# Side-chain mutations in a minibinder against a phage gp6-like connector protein

The target was a phage gp6-like head-tail connector protein from Alcaligenaceae, and the sequence used may represent one domain of it. The binder was a minibinder of 73 residues.

Target sequence: MLRLIEPIGDELISLEEAVAQVKADGDIEEENTYIEQVLIPGARGIAEEITGSILRKGIYKETIVSGKSLSKGNITKIESVLSGGVPVAFQHHMVAKRSVIIAEQVSSASLLEVQFEAGFDRETCPAQLRSWLLMVIGFMYKDRDLTSKDTKIRNLDFLLSSFTVPSGF

Starting binder sequence: SFSAETIEALRSNVLLMKDPFGLTDADVDSVVDKAVAENAGGDSDNEEDVDRALQSVLKHLKPAVERAERHNQ

Backbone model:
């Protein structure tokens, strides 16, 4: 089960950027709260659903079987791998944009607790992802029922392809 | 037909892609012009007409970005 331990830094889109994108007054606390707490993380959530990747930089933890992949893409650093609470040596391989962890000197089918860094911060965020997020925030501001299945959203999938993990391989 | 304000709103969405992908001003104009032409007779006060024009913008934006990426990368 994948779990966020600690976010690193702020959301990829600042409140100021989002306010400018939707052309809000910026002076209305209720609108600013809605944009900051709903639209910004909501747009990122849609992108994460589409891509299968972690987009907001943070420290994460997941329990996997040795030789299996982590459940999400965009892993930047494996911090530790534990077997039975004890650190073990490991190999990290990229297969079809997914991270596969193989622990050394443990039996097959052993469960591993993997702690890792994943996601982008504002300095590493790809320009196509930033543009996608801003455009989708604008769409969501006008239509609160927008989902990842909406044609307007799906027409933007080409911007996300480089960090989309493929289904099935 | 669409008002100047509506056309500028459509253009503002294309402008989000200009610098990140190295589109030229001509690329931006082409995407907007194609979308407006495909939706000639649209009414800025009709939400469905404006949404249809936006869909046309996104349709033409994809190949423009793909061409720019091949050229710039």
């Amino acid at each position: 089960m994948l779990r966020l331990i600690e976010p690193i830094g702020d959301e990829l889109i600042s409140l100021e950027e989002a306010v400018a994108q939707v052309k809000a007054d910026g002076d209305i606390e209720e609108e600013n709260t809605y944009i900051e707490q709903v639209l910004i993380p909501g747009a990122r959530g849609i992108a994460e659903e589409i891509t299968g990747s972690i987009l907001r930089k943070g420290i994460y933890k997941e329990t996997i079987v040795s030789g299996k992949s982590l459940s999400k893409g965009n892993i930047t650093k494996i911090e530790s791998v534990l077997s039975g609470g004890v650190p073990v040596a490991f190999q990290h391989h990229m297969v079809a944009k997914r991270s596969v962890i193989i622990a050394e000197q443990v039996s097959s089918a052993s469960l591993l607790e993997v702690q890792f860094e994943a996601g982008f911060d504002r300095e590493t965020c790809p320009a196509q992802l930033r543009s996608w997020l801003l455009m989708v925030i604008g769409f969501m501001y006008k239509d609160r029922d927008l989902t990842s299945k909406d044609t307007k959203i799906r027409n933007l999938d080409f911007l996300l392809s480089s960090f989309t993990v493929p289904s099935g391989f | 037909s669409f008002s100047a304000e509506t056309i500028e709103a459509l253009r503002s969405n294309v402008l989000l892609m200009k610098d990140p992908f190295g589109l030229t001003d001509a690329d931006v104009d082409s995407v907007v012009d194609k979308a407006v032409a495909e939706n000639a007779g649209g009414d800025s006060d009709n939400e469905e007409d404006v949404d249809r024009a936006l869909q046309s913008v996104l349709k033409h934006l994809k190949p423009a970005v793909e061409r720019a990426e091949r050229h710039n990368q």

The site lay on the target's helices, where the hydrophobic Leu134, Met135, Phe139, Leu156, Phe158 and Leu159 were mixed with the polar Gln21, Gln128, Ser131, Lys152 and Asn155. The starting binder met this surface with helix 1, a loop and helix 3.

All structures and binding outcomes here were computed, so however reasonable they seem, they remain unmeasured predictions. Each variant was built from and compared with the reference, meaning the best design up to that point.

## Pro20Ser

The Pro20Ser variant ranked lower than the starting design. Pro20, in the binder's loop, had only grazed the target's Ala127 and Ser131, and with serine the binder could not be placed reliably. Proline restricts the backbone, so it may have mattered for holding the loop in shape. The mutation was dropped.

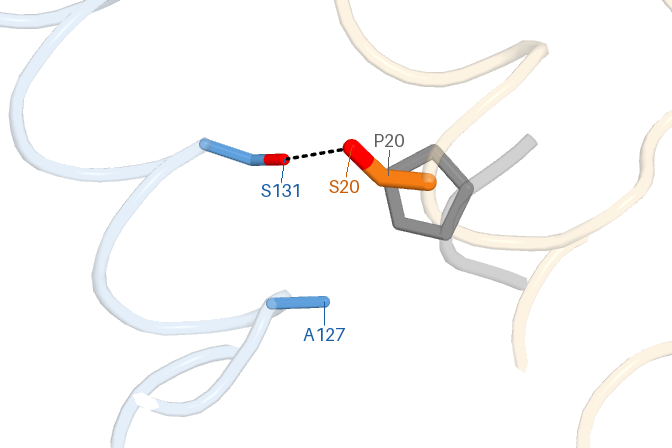
Pro20Ser is shown near target Ala127 and Ser131, with the old side chain in gray, the new one in orange and target residues in blue. Dashes in these pictures mark polar contacts in a single prediction; the description keeps to bonds found in a majority of the models.

## Leu58Phe

Leu58Phe was expected to hurt binding and was set aside. Leu58, on binder helix 3, had rested against the target's Lys152, Asn155 and Leu156. The variant gave no dependable model of the complex, perhaps because a broad, rigid ring fitted poorly in the space that leucine had occupied.

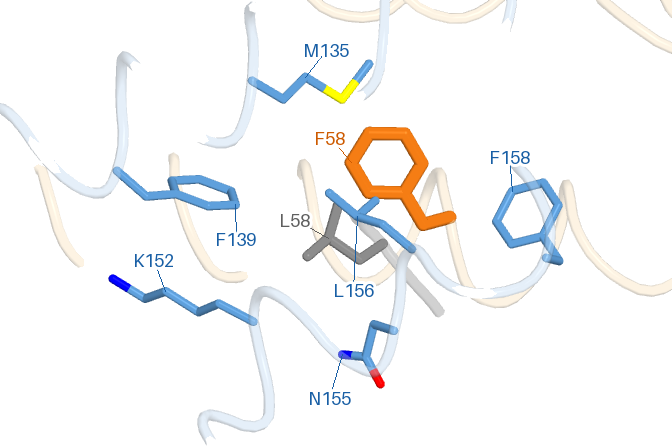
Leu58Phe is shown among target Met135, Phe139, Lys152, Asn155, Leu156 and Phe158.

## Met17Gln

With Met17Gln, the design was inferior by the score, and the reference stood. On binder helix 1, Met17 had lain against the target's Ser131, Met135 and Leu159. Glutamine has a similar length but ends in a polar amide, plausibly a poor match for these mostly nonpolar neighbours. Its own contacts could not be established.

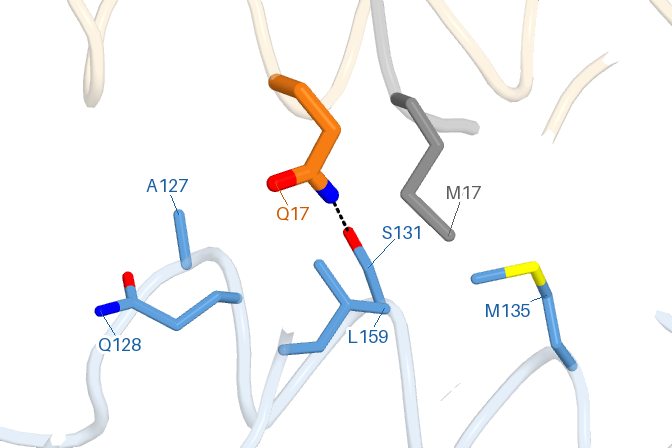
Met17Gln is shown with target residues including Ser131, Met135 and Leu159.

## Lys62Met

Lys62Met brought a predicted loss and was not kept. Lys62 of binder helix 3 had leaned on the target's Phe158, as lysine can through its hydrocarbon stem. Methionine might seem a natural partner for that ring, but the variant's placement was uncertain, and the contacts did not explain the result.

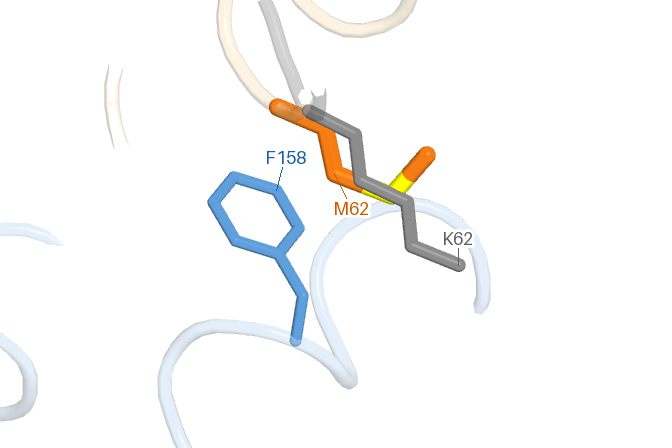
Lys62Met is shown beside target Phe158.

## Leu16Met

Leu16Met ranked below the starting design, which remained the reference. On binder helix 1, Leu16 had nestled against the target's Gln21, Leu134 and Met135, with a backbone hydrogen bond to Ser131. No trustworthy arrangement emerged for methionine, whose flexible, unbranched chain may have been a poor substitute for leucine's shape.

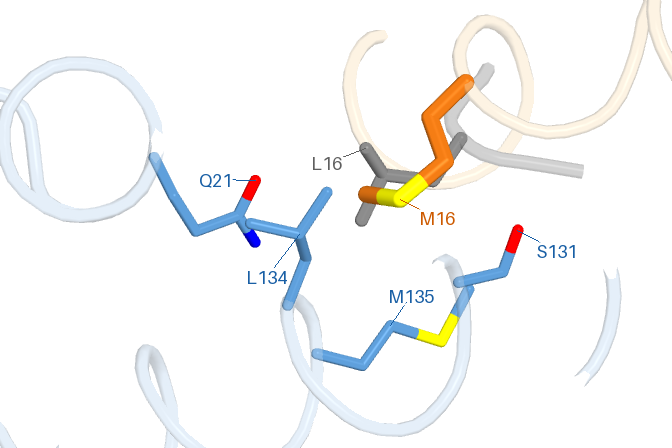
Leu16Met is shown with target Gln21, Ser131, Leu134 and Met135.

## Met17Ala/Leu58Glu

Met17Ala/Leu58Glu produced a large predicted gain and became the reference. Where the binder's Met17 had pressed against target Ser131, Met135 and Leu159, alanine only brushed the first two. The binder's Glu58 retained leucine's contacts with target Lys152, Asn155 and Leu156 and added a hydrogen bond to Asn155.

Alanine may have relieved crowding under helix 1, or glutamate may have suited its polar neighbours. Because the mutations arrived together, neither could be given the credit.

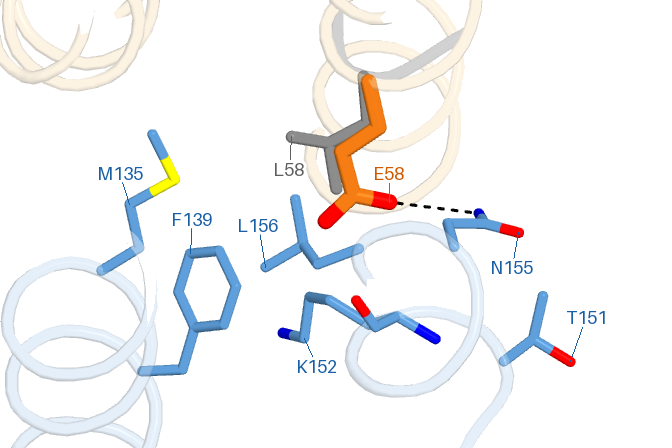
Leu58Glu is shown with target residues including Lys152, Asn155 and Leu156.

## Asp51His/Leu61Ala

The Asp51His/Leu61Ala variant ranked far lower than the reference, and both mutations were discarded. On binder helix 3, Asp51 had formed a salt bridge with the target's Lys152, while Leu61 had sat against the target's Phe158. The variant could not be positioned with confidence. Histidine removed the negative charge and alanine removed most of a hydrophobic side chain, so either or both could have been responsible.

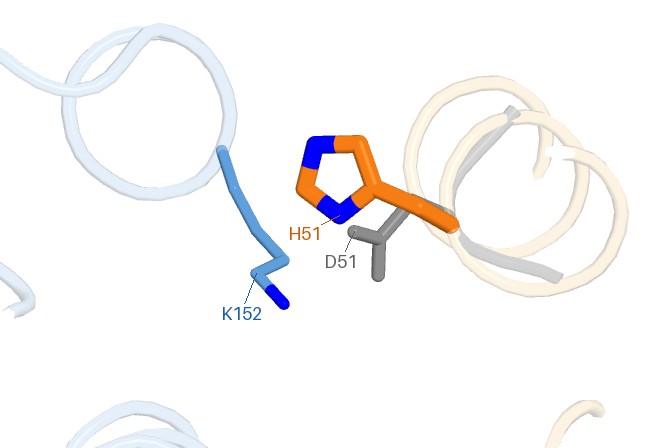
Asp51His is shown near target Lys152, with the variant laid onto the earlier design's pose.

## Leu54Met

The modelled interface improved with Leu54Met, which was carried forward. Methionine on binder helix 3 met the same target residues as leucine had, Phe139 and Lys152, while the binder's Pro20 gained contact with target Gln128. The more flexible side chain may have let the binder settle a little differently, with effects reaching as far as the loop.

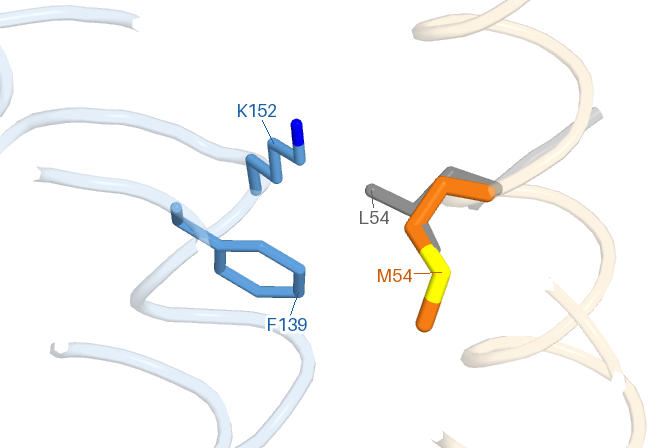
Leu54Met is shown with target Phe139 and Lys152.

## Phe21Tyr

Phe21Tyr left the ranking essentially unchanged, so phenylalanine stayed. In the binder's loop, either ring lay against the target's Gln128 and Leu159, and tyrosine added a hydrogen bond to the backbone of Leu159. A hydroxyl must give up interactions with water to form such a bond, which may be why it brought no clear advantage.

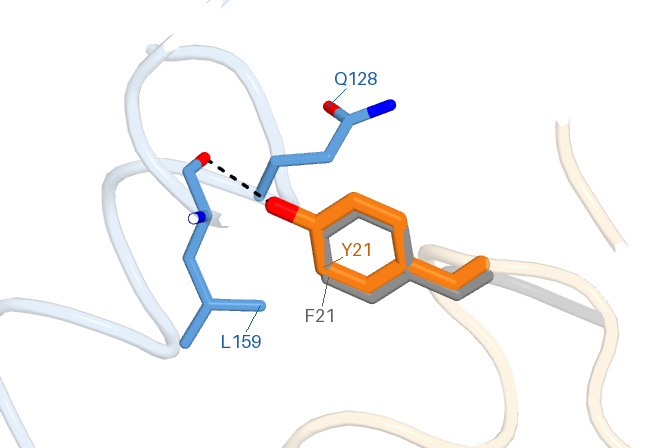
Phe21Tyr is shown with target Gln128 and Leu159.

## Leu16Lys

Leu16Lys was far inferior by the score and was rejected. In the reference, the binder's Leu16 contacted target Leu134 and Met135 and made its backbone hydrogen bond to target Ser131. Lysine yielded no reliable bound structure. Placing a charge against those hydrophobic side chains was probably costly, as was giving up leucine's shape.

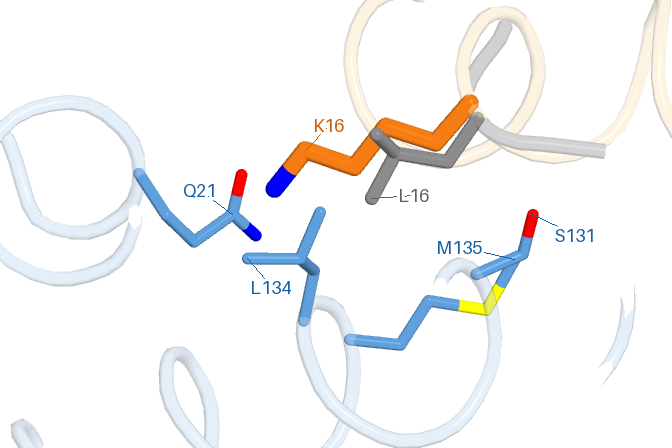
Leu16Lys is overlaid on the earlier design's pose, near target Gln21, Ser131, Leu134 and Met135.

## Leu16Met on the Met17Ala/Leu54Met/Leu58Glu background

In this background, Leu16Met gave a large predicted loss, and leucine was retained. Methionine preserved the contacts with target Leu134 and Met135 and the backbone hydrogen bond to Ser131, and it also pressed against the target's Gln21 and Ser131. The contacts therefore did not account for the loss, and touching more of the target was no guarantee of a higher rank.

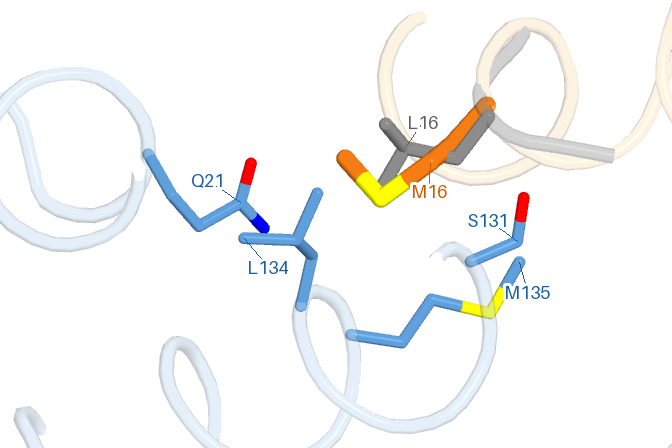
Leu16Met is shown among target Gln21, Ser131, Leu134 and Met135.

## Gln55Thr/Lys62Ile

Gln55Thr/Lys62Ile was expected to hurt binding greatly, leaving the reference as it was. On binder helix 3, Gln55 had made only glancing contact with target Thr151, Lys152 and Asn155, and Lys62 had rested on target Phe158. How the variant would sit remained unclear. Both new residues are shorter and branch close to the backbone, which could have reduced their reach or strained the helix, but their effects could not be separated.

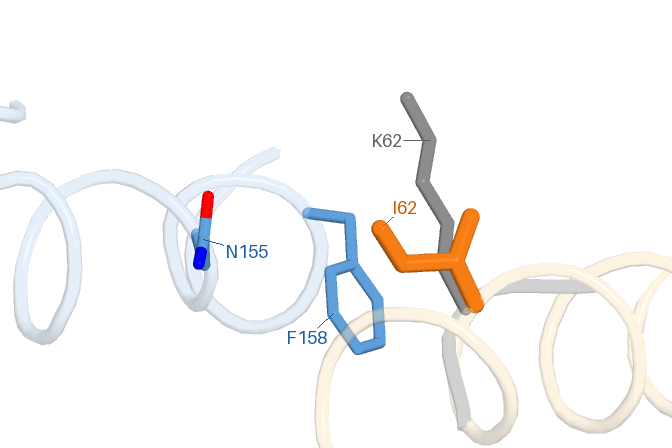
Lys62Ile is shown near target Asn155 and Phe158, with the variant superimposed on the earlier design's pose.

## Asn13Asp

With Asn13Asp, the modelled interface deteriorated sharply, and the mutation was dropped. On binder helix 1, asparagine and aspartate alike only skimmed the target's Gln21, Met135 and Phe139, but the binder's Pro20 lost its contact with target Gln128. Since the two side chains are nearly the same size, the likeliest cause was the new negative charge beside a partly hydrophobic surface.

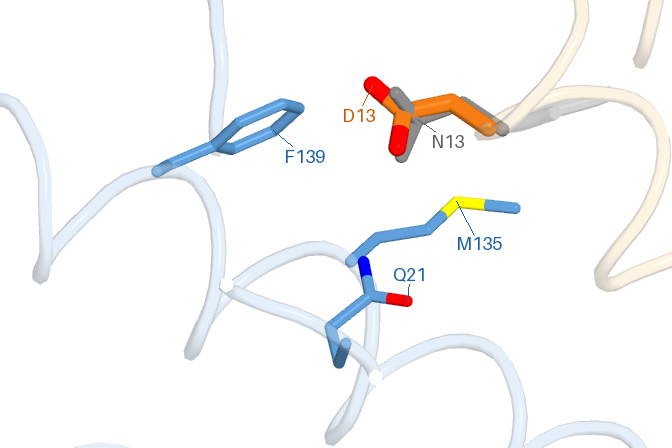
Asn13Asp is shown with target Gln21, Met135 and Phe139.

## Glu58Ile

The Glu58Ile variant was superior by the score and became the reference. Isoleucine gave up glutamate's hydrogen bond to target Asn155 and its contact with Lys152, stayed against Asn155 and Leu156, and reached the target's Phe139. Nearby, the binder's Gln55 gained a hydrogen bond to target Asn155, while the binder's Met54 lost contact with target Lys152.

A compact hydrophobic side chain apparently suited the space by target Phe139 and Leu156, where phenylalanine may have been too bulky. The result also hinted that Met17Ala had contributed to the earlier paired gain, although alanine was never tested alone.

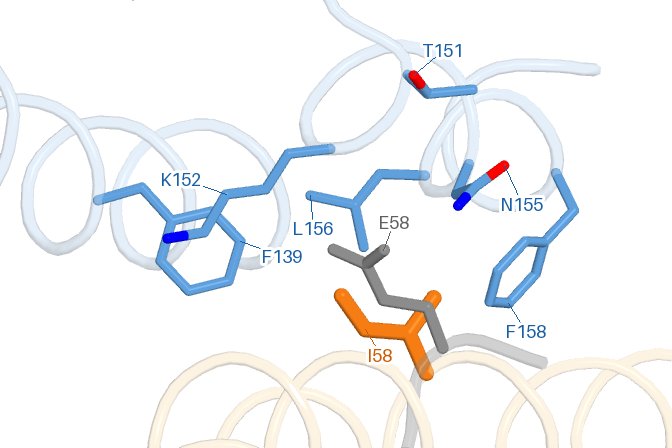
Glu58Ile is shown with target residues including Phe139, Lys152, Asn155 and Leu156.

## Asn13Gln

Asn13Gln ranked about level with the reference and was not adopted. The binder's Asn13 had lightly touched target Gln21, Met135 and Phe139, whereas the longer glutamine made firmer contact with Met135. Meanwhile, the binder's Gln55 lost its hydrogen bond to target Asn155. These changes may have offset each other, and the contrast with aspartate suggested that a neutral amide was easier to accommodate than an acid.

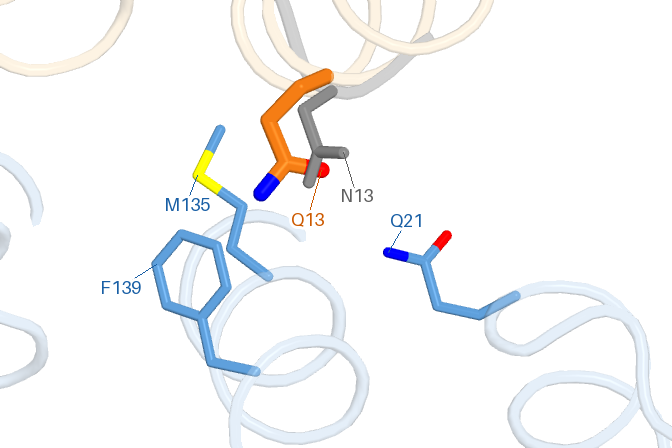
Asn13Gln is shown beside target Gln21, Met135 and Phe139.

## Leu61Lys/Val65Ala

Leu61Lys/Val65Ala led to a large predicted loss, and neither mutation was kept. Leu61 and Val65, a turn apart on binder helix 3, had both lain against the target's Phe158. No convincing complex was obtained for the variant. Adding a charge and shrinking its neighbour probably stripped hydrophobic cover from that ring, though each mutation's share was unknown.

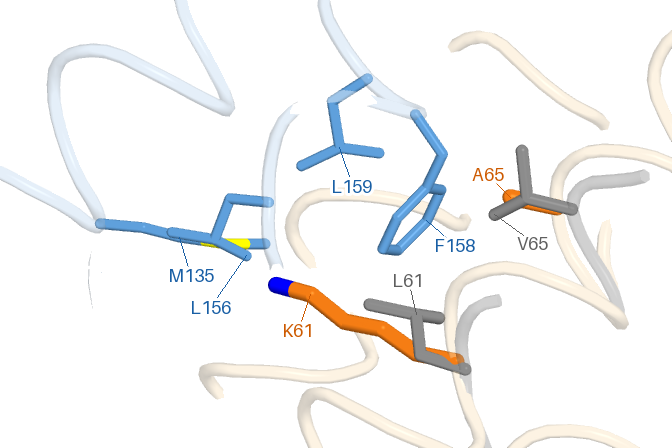
Leu61Lys/Val65Ala is laid onto the earlier design's pose, with target Met135, Leu156, Phe158 and Leu159.

## The final design

The best design overall carried Met17Ala/Leu54Met/Leu58Ile relative to the start, with position 58 having passed through glutamate. It ranked far higher than the starting binder, and its interface was predicted with confidence.

Final binder sequence: SFSAETIEALRSNVLLAKDPFGLTDADVDSVVDKAVAENAGGDSDNEEDVDRAMQSVIKHLKPAVERAERHNQ

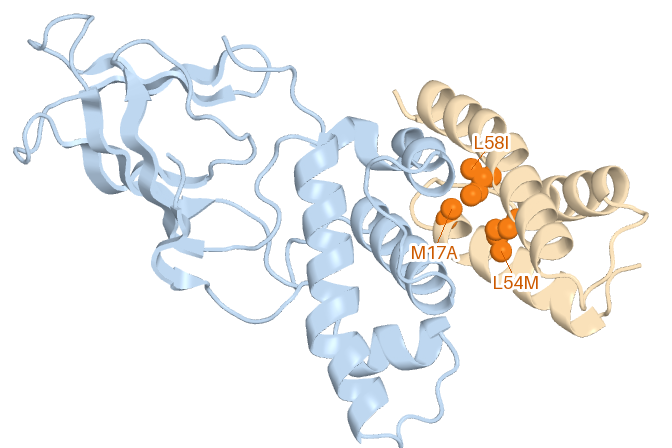
The whole final complex is shown with the target in pale blue, the binder in pale orange and the side chains that differ from the start as orange spheres.

## What this target wanted from a binder

On binder helix 1, the predictions favored leucine at 16 against target Leu134 and Met135, a neutral amide at 13 and, on evidence from a paired mutation, a small residue at 17. In the loop, they favored proline at 20 beside target Ala127 and Gln128, and accepted either phenylalanine or tyrosine at 21 against target Gln128 and Leu159.

On binder helix 3, they favored methionine at 54 and isoleucine at 58, both meeting target Phe139. The best model also kept the binder's Asp51 paired with target Lys152, its Gln55 hydrogen-bonded to target Asn155, and its Leu61, Lys62 and Val65 around target Phe158. Binder positions 51, 55, 61 and 65 were changed only in pairs, so their individual needs were less certain.

The predictions argued against an acid at binder position 13, methionine or lysine at 16, glutamine at 17, serine at 20, phenylalanine at 58 and methionine at 62. Every variant that altered the group at 61, 62 and 65 ranked lower, so that cover over target Phe158 appeared best left intact.